# Fitting a minibinder to the helices of a Campylobacter Fic protein

Oily side chains gain from being buried, while charged ones give up water reluctantly. A binder for this site on a Campylobacter Fic/DOC family protein must handle both, because the helices there present leucines, isoleucines and phenylalanines close to lysine and arginine.

The target sequence: MKESNEELFKKLIADNKLGIKDEKLFDKESRKYTLVRTKEIIKTPIKGNFDYQHLKNIHKYIFQDVFRWAGKDRNDMKIYGFMSKENSVFCAGEYIPKEAEKIFTNLENQNYFKDCKDLNHFAKNISNFMSDLNALHPFREGKQLEHKFYKIR

The starting 89-residue minibinder: MKKIYKDKEILEFLKQLAKIILKFDDDDDDKEELREILKEIDENESVDDESVQFVFILLAKNFFFSPDIFDFVSKKIFGQDFPDIIIKI

The predicted pose of the binder on its target:
Amino acid sequence: MKESNEELFKKLIADNKLGIKDEKLFDKESRKYTLVRTKEIIKTPIKGNFDYQHLKNIHKYIFQDVFRWAGKDRNDMKIYGFMSKENSVFCAGEYIPKEAEKIFTNLENQNYFKDCKDLNHFAKNISNFMSDLNALHPFREGKQLEHKFYKIR
Amino acid sequence: MKKIYKDKEILEFLKQLAKIILKFDDDDDDKEELREILKEIDENESVDDESVQFVFILLAKNFFFSPDIFDFVSKKIFGQDFPDIIIKI
Repeated sequence: MKESNEELFKKLIADNKLGIKDEKLFDKESRKYTLVRTKEIIKTPIKGNFDYQHLKNIHKYIFQDVFRWAGKDRNDMKIYGFMSKENSVFCAGEYIPKEAEKIFTNLENQNYFKDCKDLNHFAKNISNFMSDLNALHPFREGKQLEHKFYKIR
Repeated sequence: MKKIYKDKEILEFLKQLAKIILKFDDDDDDKEELREILKEIDENESVDDESVQFVFILLAKNFFFSPDIFDFVSKKIFGQDFPDIIIKI
């Protein structure tokens, strides 16, 4: 008998690499590791083609000290169905590969924002891309305890 | 020596980035620092180099922007590559 998605998410949160179950302490300690790793990739960029796999590789590097699932999306982990957080509904796990392809094809078609004429156009394009990534929400985060399904089927 | 940015276009861009990050970053310490940066931009009509670097660090952390995507912005705003901004501090 398979667990509910909520119970699965609670298990994923509880099984972090830091061995910290207190959410406030986990947040503070995980931030220390992820900021260090982020500064490292800025100094020595991760090679890639600005596609979805490149995003997964960046996530793996940033979160490698914090999550056993760093670099693995919800589809990789077979976490299916719709997921939500604070009234936002995210892409169903089974559709992540297809929806990610659409997002990154659009990025390629926009020439990776290199053709923006000024900073306002660049910021708007970044905002749109970030909104699309947030709606995709491909990775499981260790501190989100209020996942709900708005649509079943 | 601490670099200060007062150019209106740069300040508005950094405010836009900070507000975008605030919508999606759910780390309370990140949010608090971003709100302090927004407050100082509004009060001082300026921002220091360390605050700018923090905004870009959080952008990379939350949205995995590689230096290649930032090349246009880094050279136009700062006259150098994004990694150089971080390293030379």

Nothing here is measured in a lab: every structure and every outcome is computed. Each variant is built on the running best, and substitutions always refer to the binder.

## The helical face and its charged edge

F54E+L59F makes for a much worse binder in the prediction. E54 forms a salt bridge with target R31, which the phenylalanine only grazed, and F59 adds target I126 to the leucine's contact with M130. Yet binder I57 loses target T38 and binder I69 loses target F50, so the local gains may come at the expense of the wider fit.

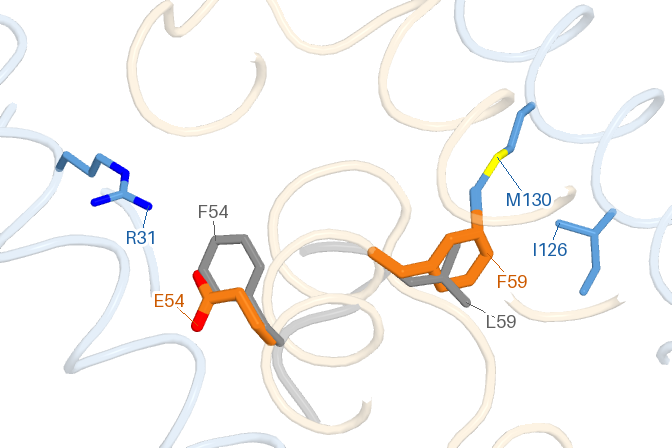
F54E+L59F beside target R31, I126 and M130, with old side chains gray, new ones orange and target residues blue. Throughout, dashed lines are the polar contacts of just the one model drawn; only those that persist from model to model count as bonds in the text.

F13L+D26E appears to impair predicted binding. Binder F13 spans target L119, F122 and A123, whereas leucine reaches only L119. E26 keeps the salt bridge to target K85 and adds a backbone hydrogen bond with K143. The lost aromatic packing is a plausible cause, though the pair is not separated.

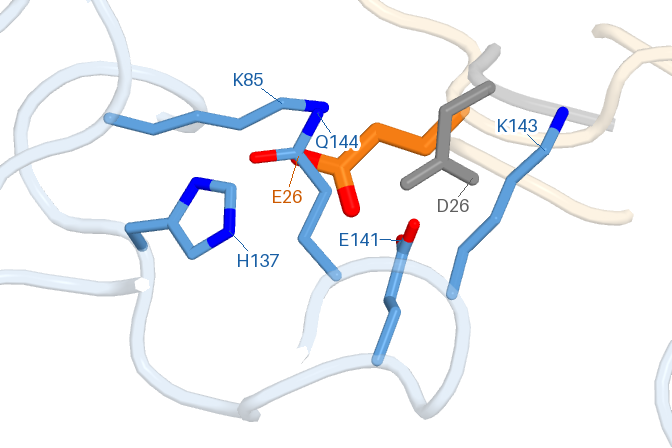
D26E near target K85, E141 and K143.

## The hydrophobic center

Versus the running best, I69M is predicted to bind better. Isoleucine touches only target F50, while methionine also reaches L107 and F113. Its longer, unbranched chain probably threads further among these nonpolar groups. The substitution is carried forward.

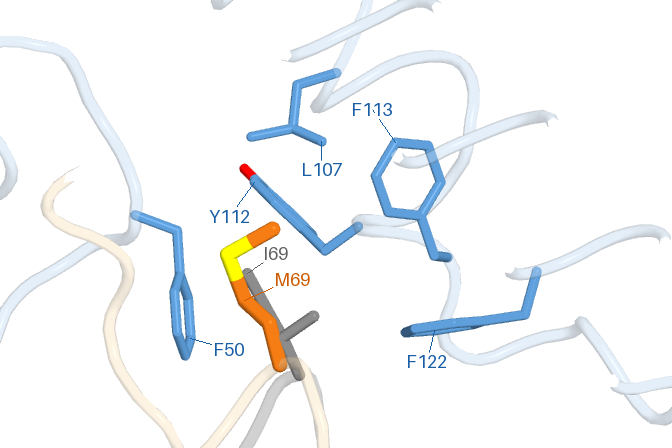
I69M among target F50, L107 and F113.

With F24L+A60I+F65I+S66P in place, the binder plausibly binds better, according to the model. L24 retains target M130 and N134. I60 adds target T38 to I42, I65 adds I126 to F129, and P66 extends from F50 to H54 and I58. Fuller nonpolar coverage may explain the gain, but no single substitution can claim it. All are kept.

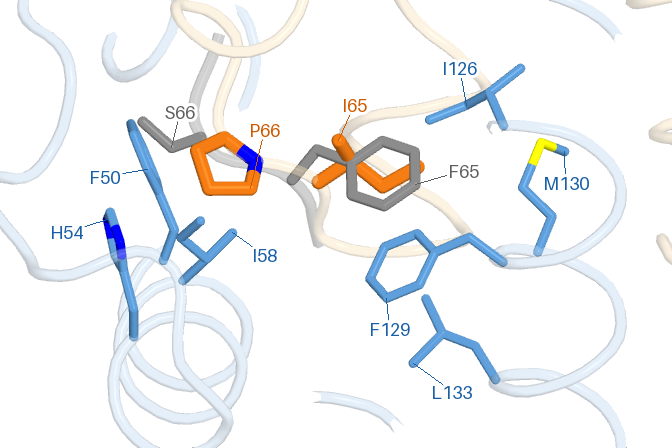
F65I and S66P beside target F50, H54, I58, I126 and F129.

One would expect I60V+F64L+D68S+F72Y to bind more weakly than the running best. V60 keeps the same partners, but L64 loses target F63 and S68 nearly lets go of target F50. Y72 trades packing on target C116, D118 and F122 for backbone hydrogen bonds to K117 and D118, which apparently cannot offset the thinner packing.

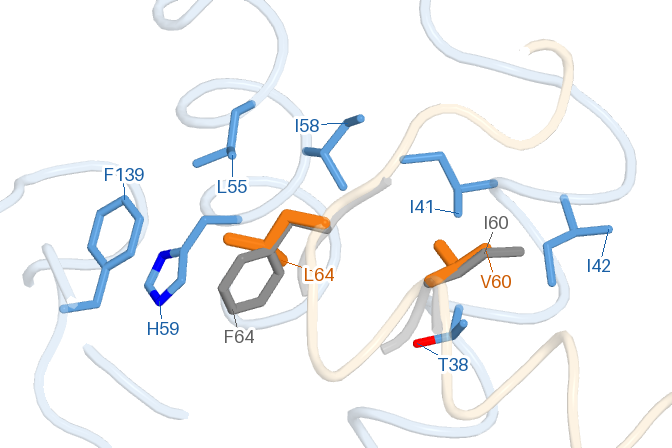
F64L and I60V near target T38, I42, L55, I58 and F139.

The F13W+D27Q+I65W+F82I form performs far worse in the model. W13 holds only target L119, Q27 gives up the salt bridge to target R31, and I82 loses target I42. W65 still meets target I126 and F129, but the whole binder shifts, perhaps to accommodate the bulky tryptophans.

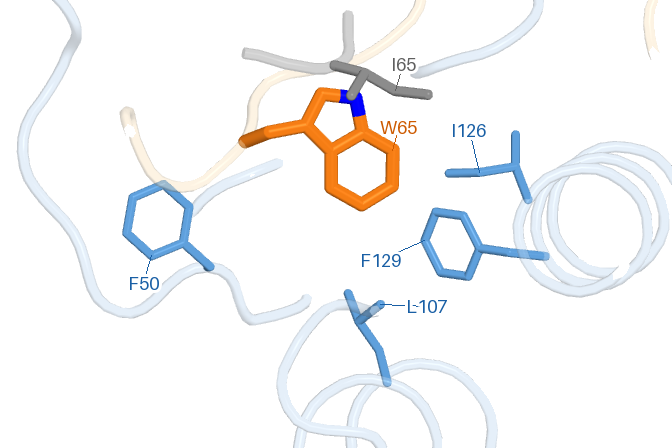
I65W near target I126 and F129, with the old binder laid onto the new pose.

## Along the binder's first helix

E9L+I20F+D26Y+P83L makes for a worse predicted binder. L9 stays on target L119, F20 adds target S131, and L83 settles onto target P45. However, Y26 cannot form the salt bridge to target K85, and binder L24 loses target M130 and N134, possibly displaced by the new ring at position 20.

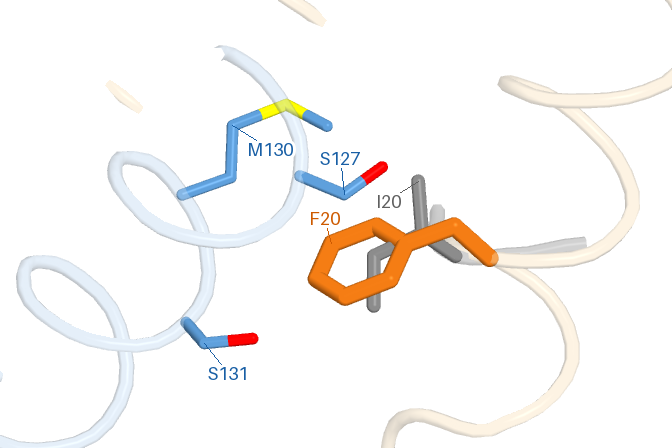
I20F beside target S127, M130 and S131.

I20T appears to leave predicted binding about the same. Threonine keeps isoleucine's packing on target S127 and M130 and adds a hydrogen bond to S127. A small polar group seems tolerable beside this serine, but the running best retains isoleucine.

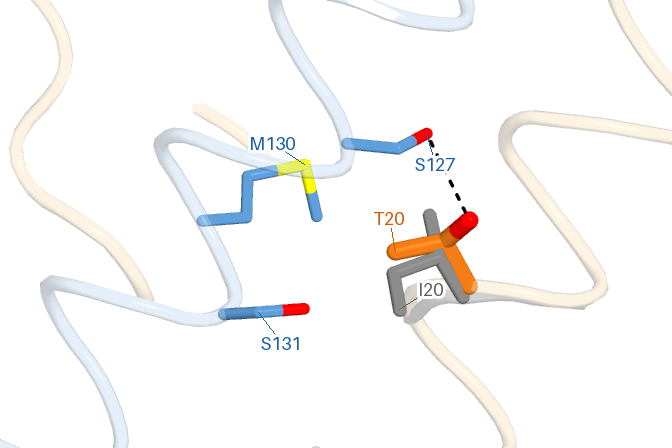
I20T beside target S127, M130 and S131.

Compared with the running best, E9N is predicted to bind worse. Glutamate lies against target L119, which the shorter asparagine hardly reaches, and binder Q16 loses its hydrogen bond to target N120. Length may matter here, since even a charged side chain can pack through its carbon stem.

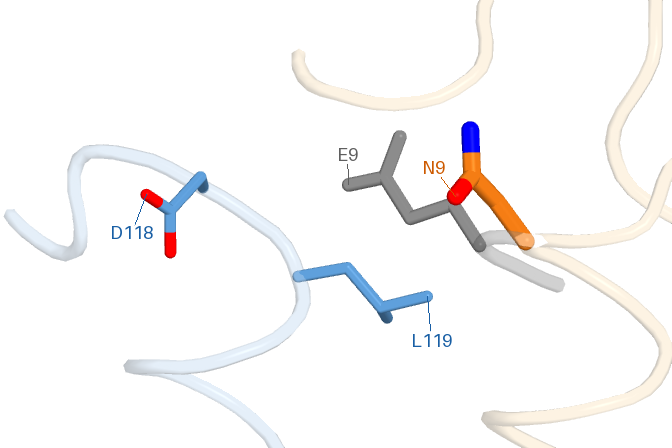
E9N near target D118 and L119.

## The third helix and the turn beyond it

With K61Q+F64V, the modelled binder plausibly binds far worse. Q61 hydrogen bonds to target T38 and removes a positive charge near target R31. Binder F64 contacts target L55, I58, H59, F63 and F139, but valine retains only L55 and I58, and the binder moves out of its previous position.

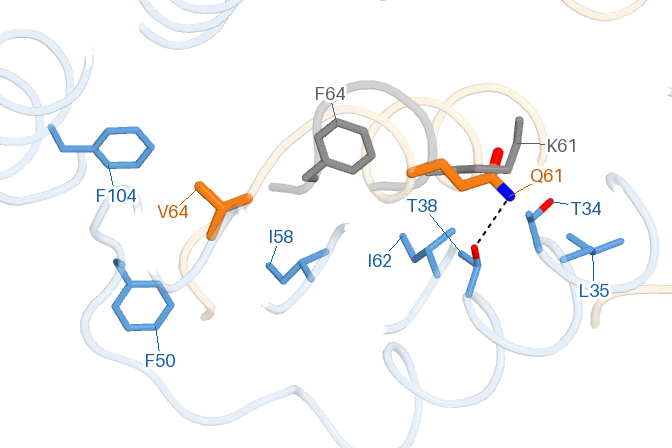
F64V and K61Q with target T34, T38, I58 and I62.

One would expect K61Q alone to bind about as tightly as the running best. Glutamine packs on target T38 as lysine does, and its added hydrogen bond and relief of charge repulsion bring no clear gain, so it is not kept. This points to F64V as the source of the preceding loss, probably because valine leaves much of the ring's space empty.

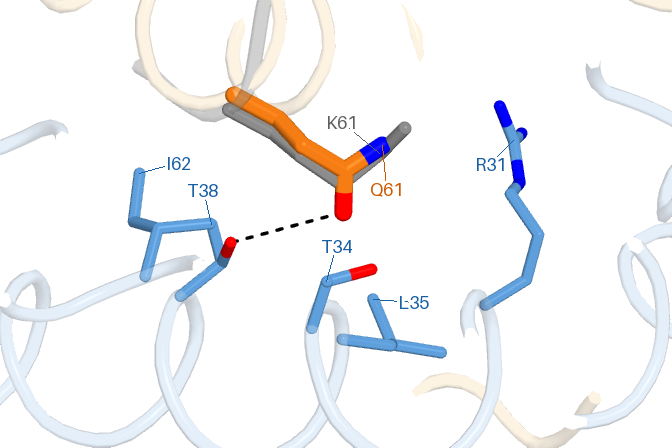
K61Q near target R31, T34 and T38.

The I60Q+M69Y form is predicted to perform far worse. Polar Q60 loses target T38 and only brushes I42. Y69 keeps methionine's partners and adds target Y112, but binder P66 and P67 lose target H54 and I41 respectively. Either the amide or the rigid ring could be spoiling the fit.

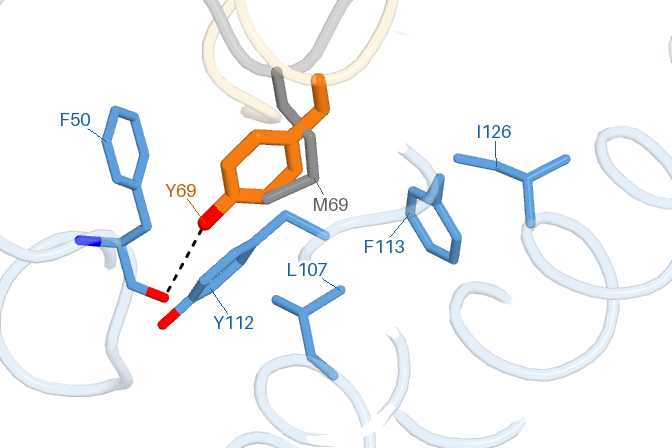
M69Y among target F50, L107, Y112 and F113.

## Where the first and fourth helices meet the target

I21L+I77F makes for a better binder in the prediction. L21 rests on target M130, which isoleucine scarcely touched, and F77 covers target D118 as well as L119. Both plausibly extend existing packing, though their shares are unknown. The pair joins the running best.

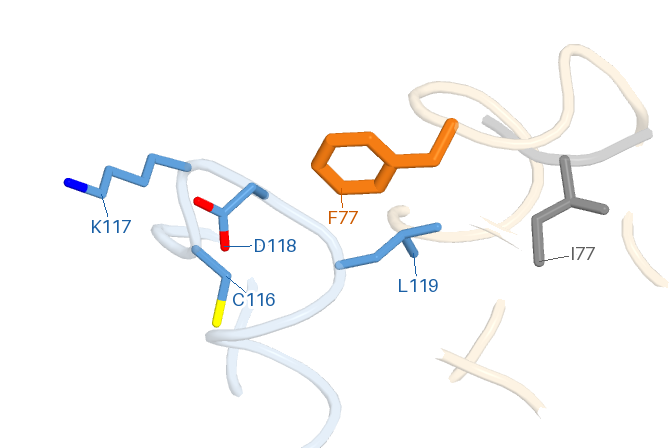
I77F beside target D118 and L119, with the old binder laid onto the new pose.

F13I appears to impair predicted binding severely. Isoleucine still touches target L119, F122 and A123, so its partners alone do not explain the drop. Elsewhere, binder Q16 loses its hydrogen bond to target N120 and binder L21 leaves target M130. The flat phenyl ring may seat this helix in a way that leucine, tryptophan and isoleucine cannot.

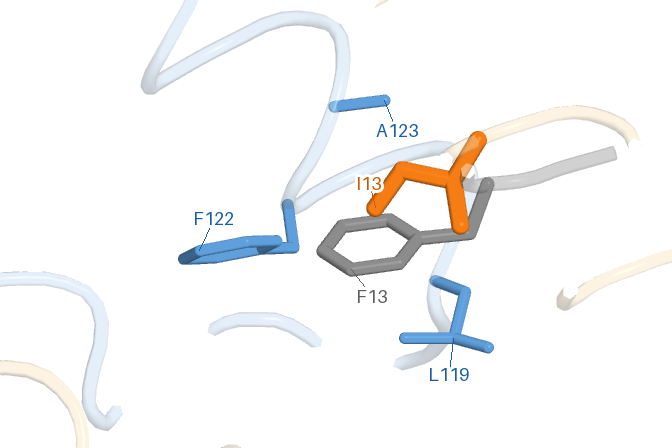
F13I against target L119, F122 and A123.

## Around the rim

Against the running best, I20T+I60M+K76D+I89E is predicted to bind worse. T20 again hydrogen bonds to target S127, while M60 exchanges target I42 for I41 and I58. Neither new acid finds a steady partner, and binder E9 loses target L119. Since I20T was neutral earlier, the other substitutions are likelier causes.

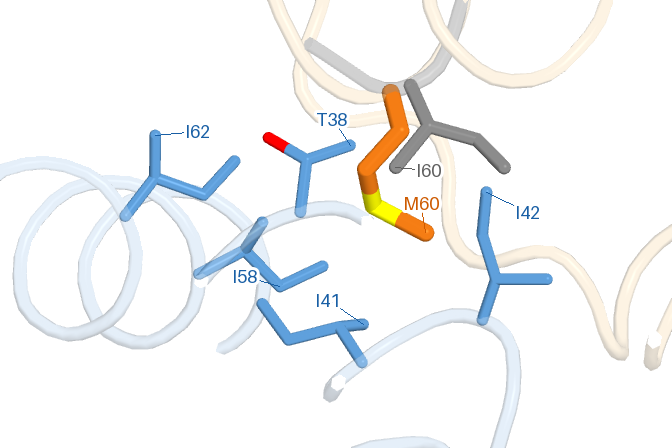
I60M near target T38, I41, I42 and I58.

With E9Y+I10V+P66R+K88W, the model suggests much worse binding. Y9 loses glutamate's packing and backbone hydrogen bond with target L119, and neither V10 nor W88 holds onto the target. R66 keeps target F50 and H54, but neighboring binder D68 loses target P45 and F50. Removing proline may loosen this turn.

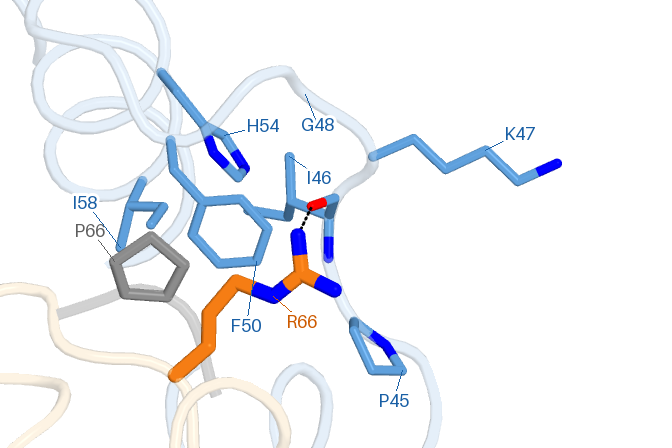
P66R near target P45, F50 and H54.

One would expect I85F to bind about as tightly as the running best. Neither side chain makes lasting contact with the target, so the ring probably has nothing to work on. It is not carried forward.

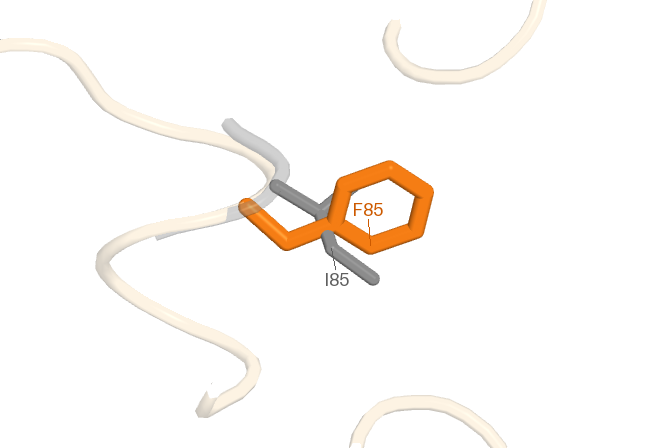
I85F, with no target residue close enough to be drawn.

The V73Q+I87Y form performs worse in the prediction. Q73 keeps valine's contact with target F122 and adds backbone hydrogen bonds to Y112 and F113, while Y87 newly packs on target I42 and K43. Meanwhile, binder I57, K61 and I65 lose target L35, T34 and I126 respectively. The additions may not repay that disturbance or the cost of burying an amide.

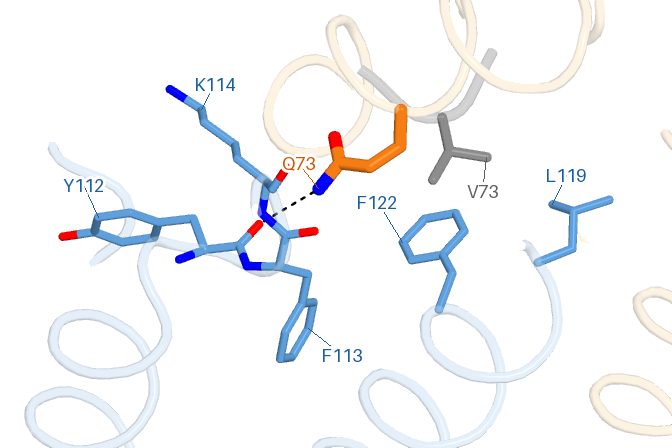
V73Q near target Y112, F113 and F122.

## What the target wants

The best design combines I21L+F24L+A60I+F65I+S66P+I69M+I77F. It is predicted to bind far better than the start, with a confidently modelled interface.

Its sequence: MKKIYKDKEILEFLKQLAKILLKLDDDDDDKEELREILKEIDENESVDDESVQFVFILLIKNFFIPPDMFDFVSKKFFGQDFPDIIIKI

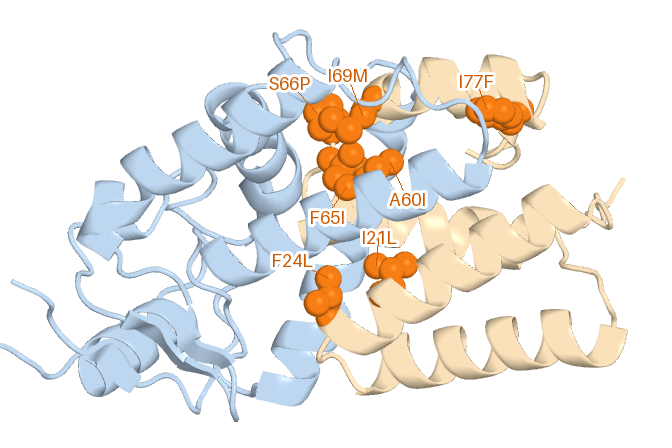
The final complex, with the target pale blue, the binder pale orange and side chains that differ from the start as orange spheres.

The predictions favor closely fitted nonpolar side chains. The clearest cases are binder F13 against target L119, F122 and A123, binder F64 in the pocket around target L55, I58 and F139, and a flexible methionine at binder position 69 reaching target L107 and F113.

With evidence only from combined substitutions, they also favor binder I60 on target T38 and I42, I65 on target I126, P66 on target F50 and H54, L21 and L24 on target M130, and F77 on target L119. At the edges, binder E9 is worth keeping against target L119, and the best design retains acids facing target R31 and K85. Binder positions 20, 61 and 85 tolerate threonine, glutamine and phenylalanine respectively.

The predictions argue against replacing the rings at binder positions 13 and 64 or shortening E9, and they suggest caution with amides at 60 and 73 and larger aromatics at 65 and 69. An added hydrogen bond or salt bridge is not enough reason to keep a substitution, especially if the surrounding packing suffers.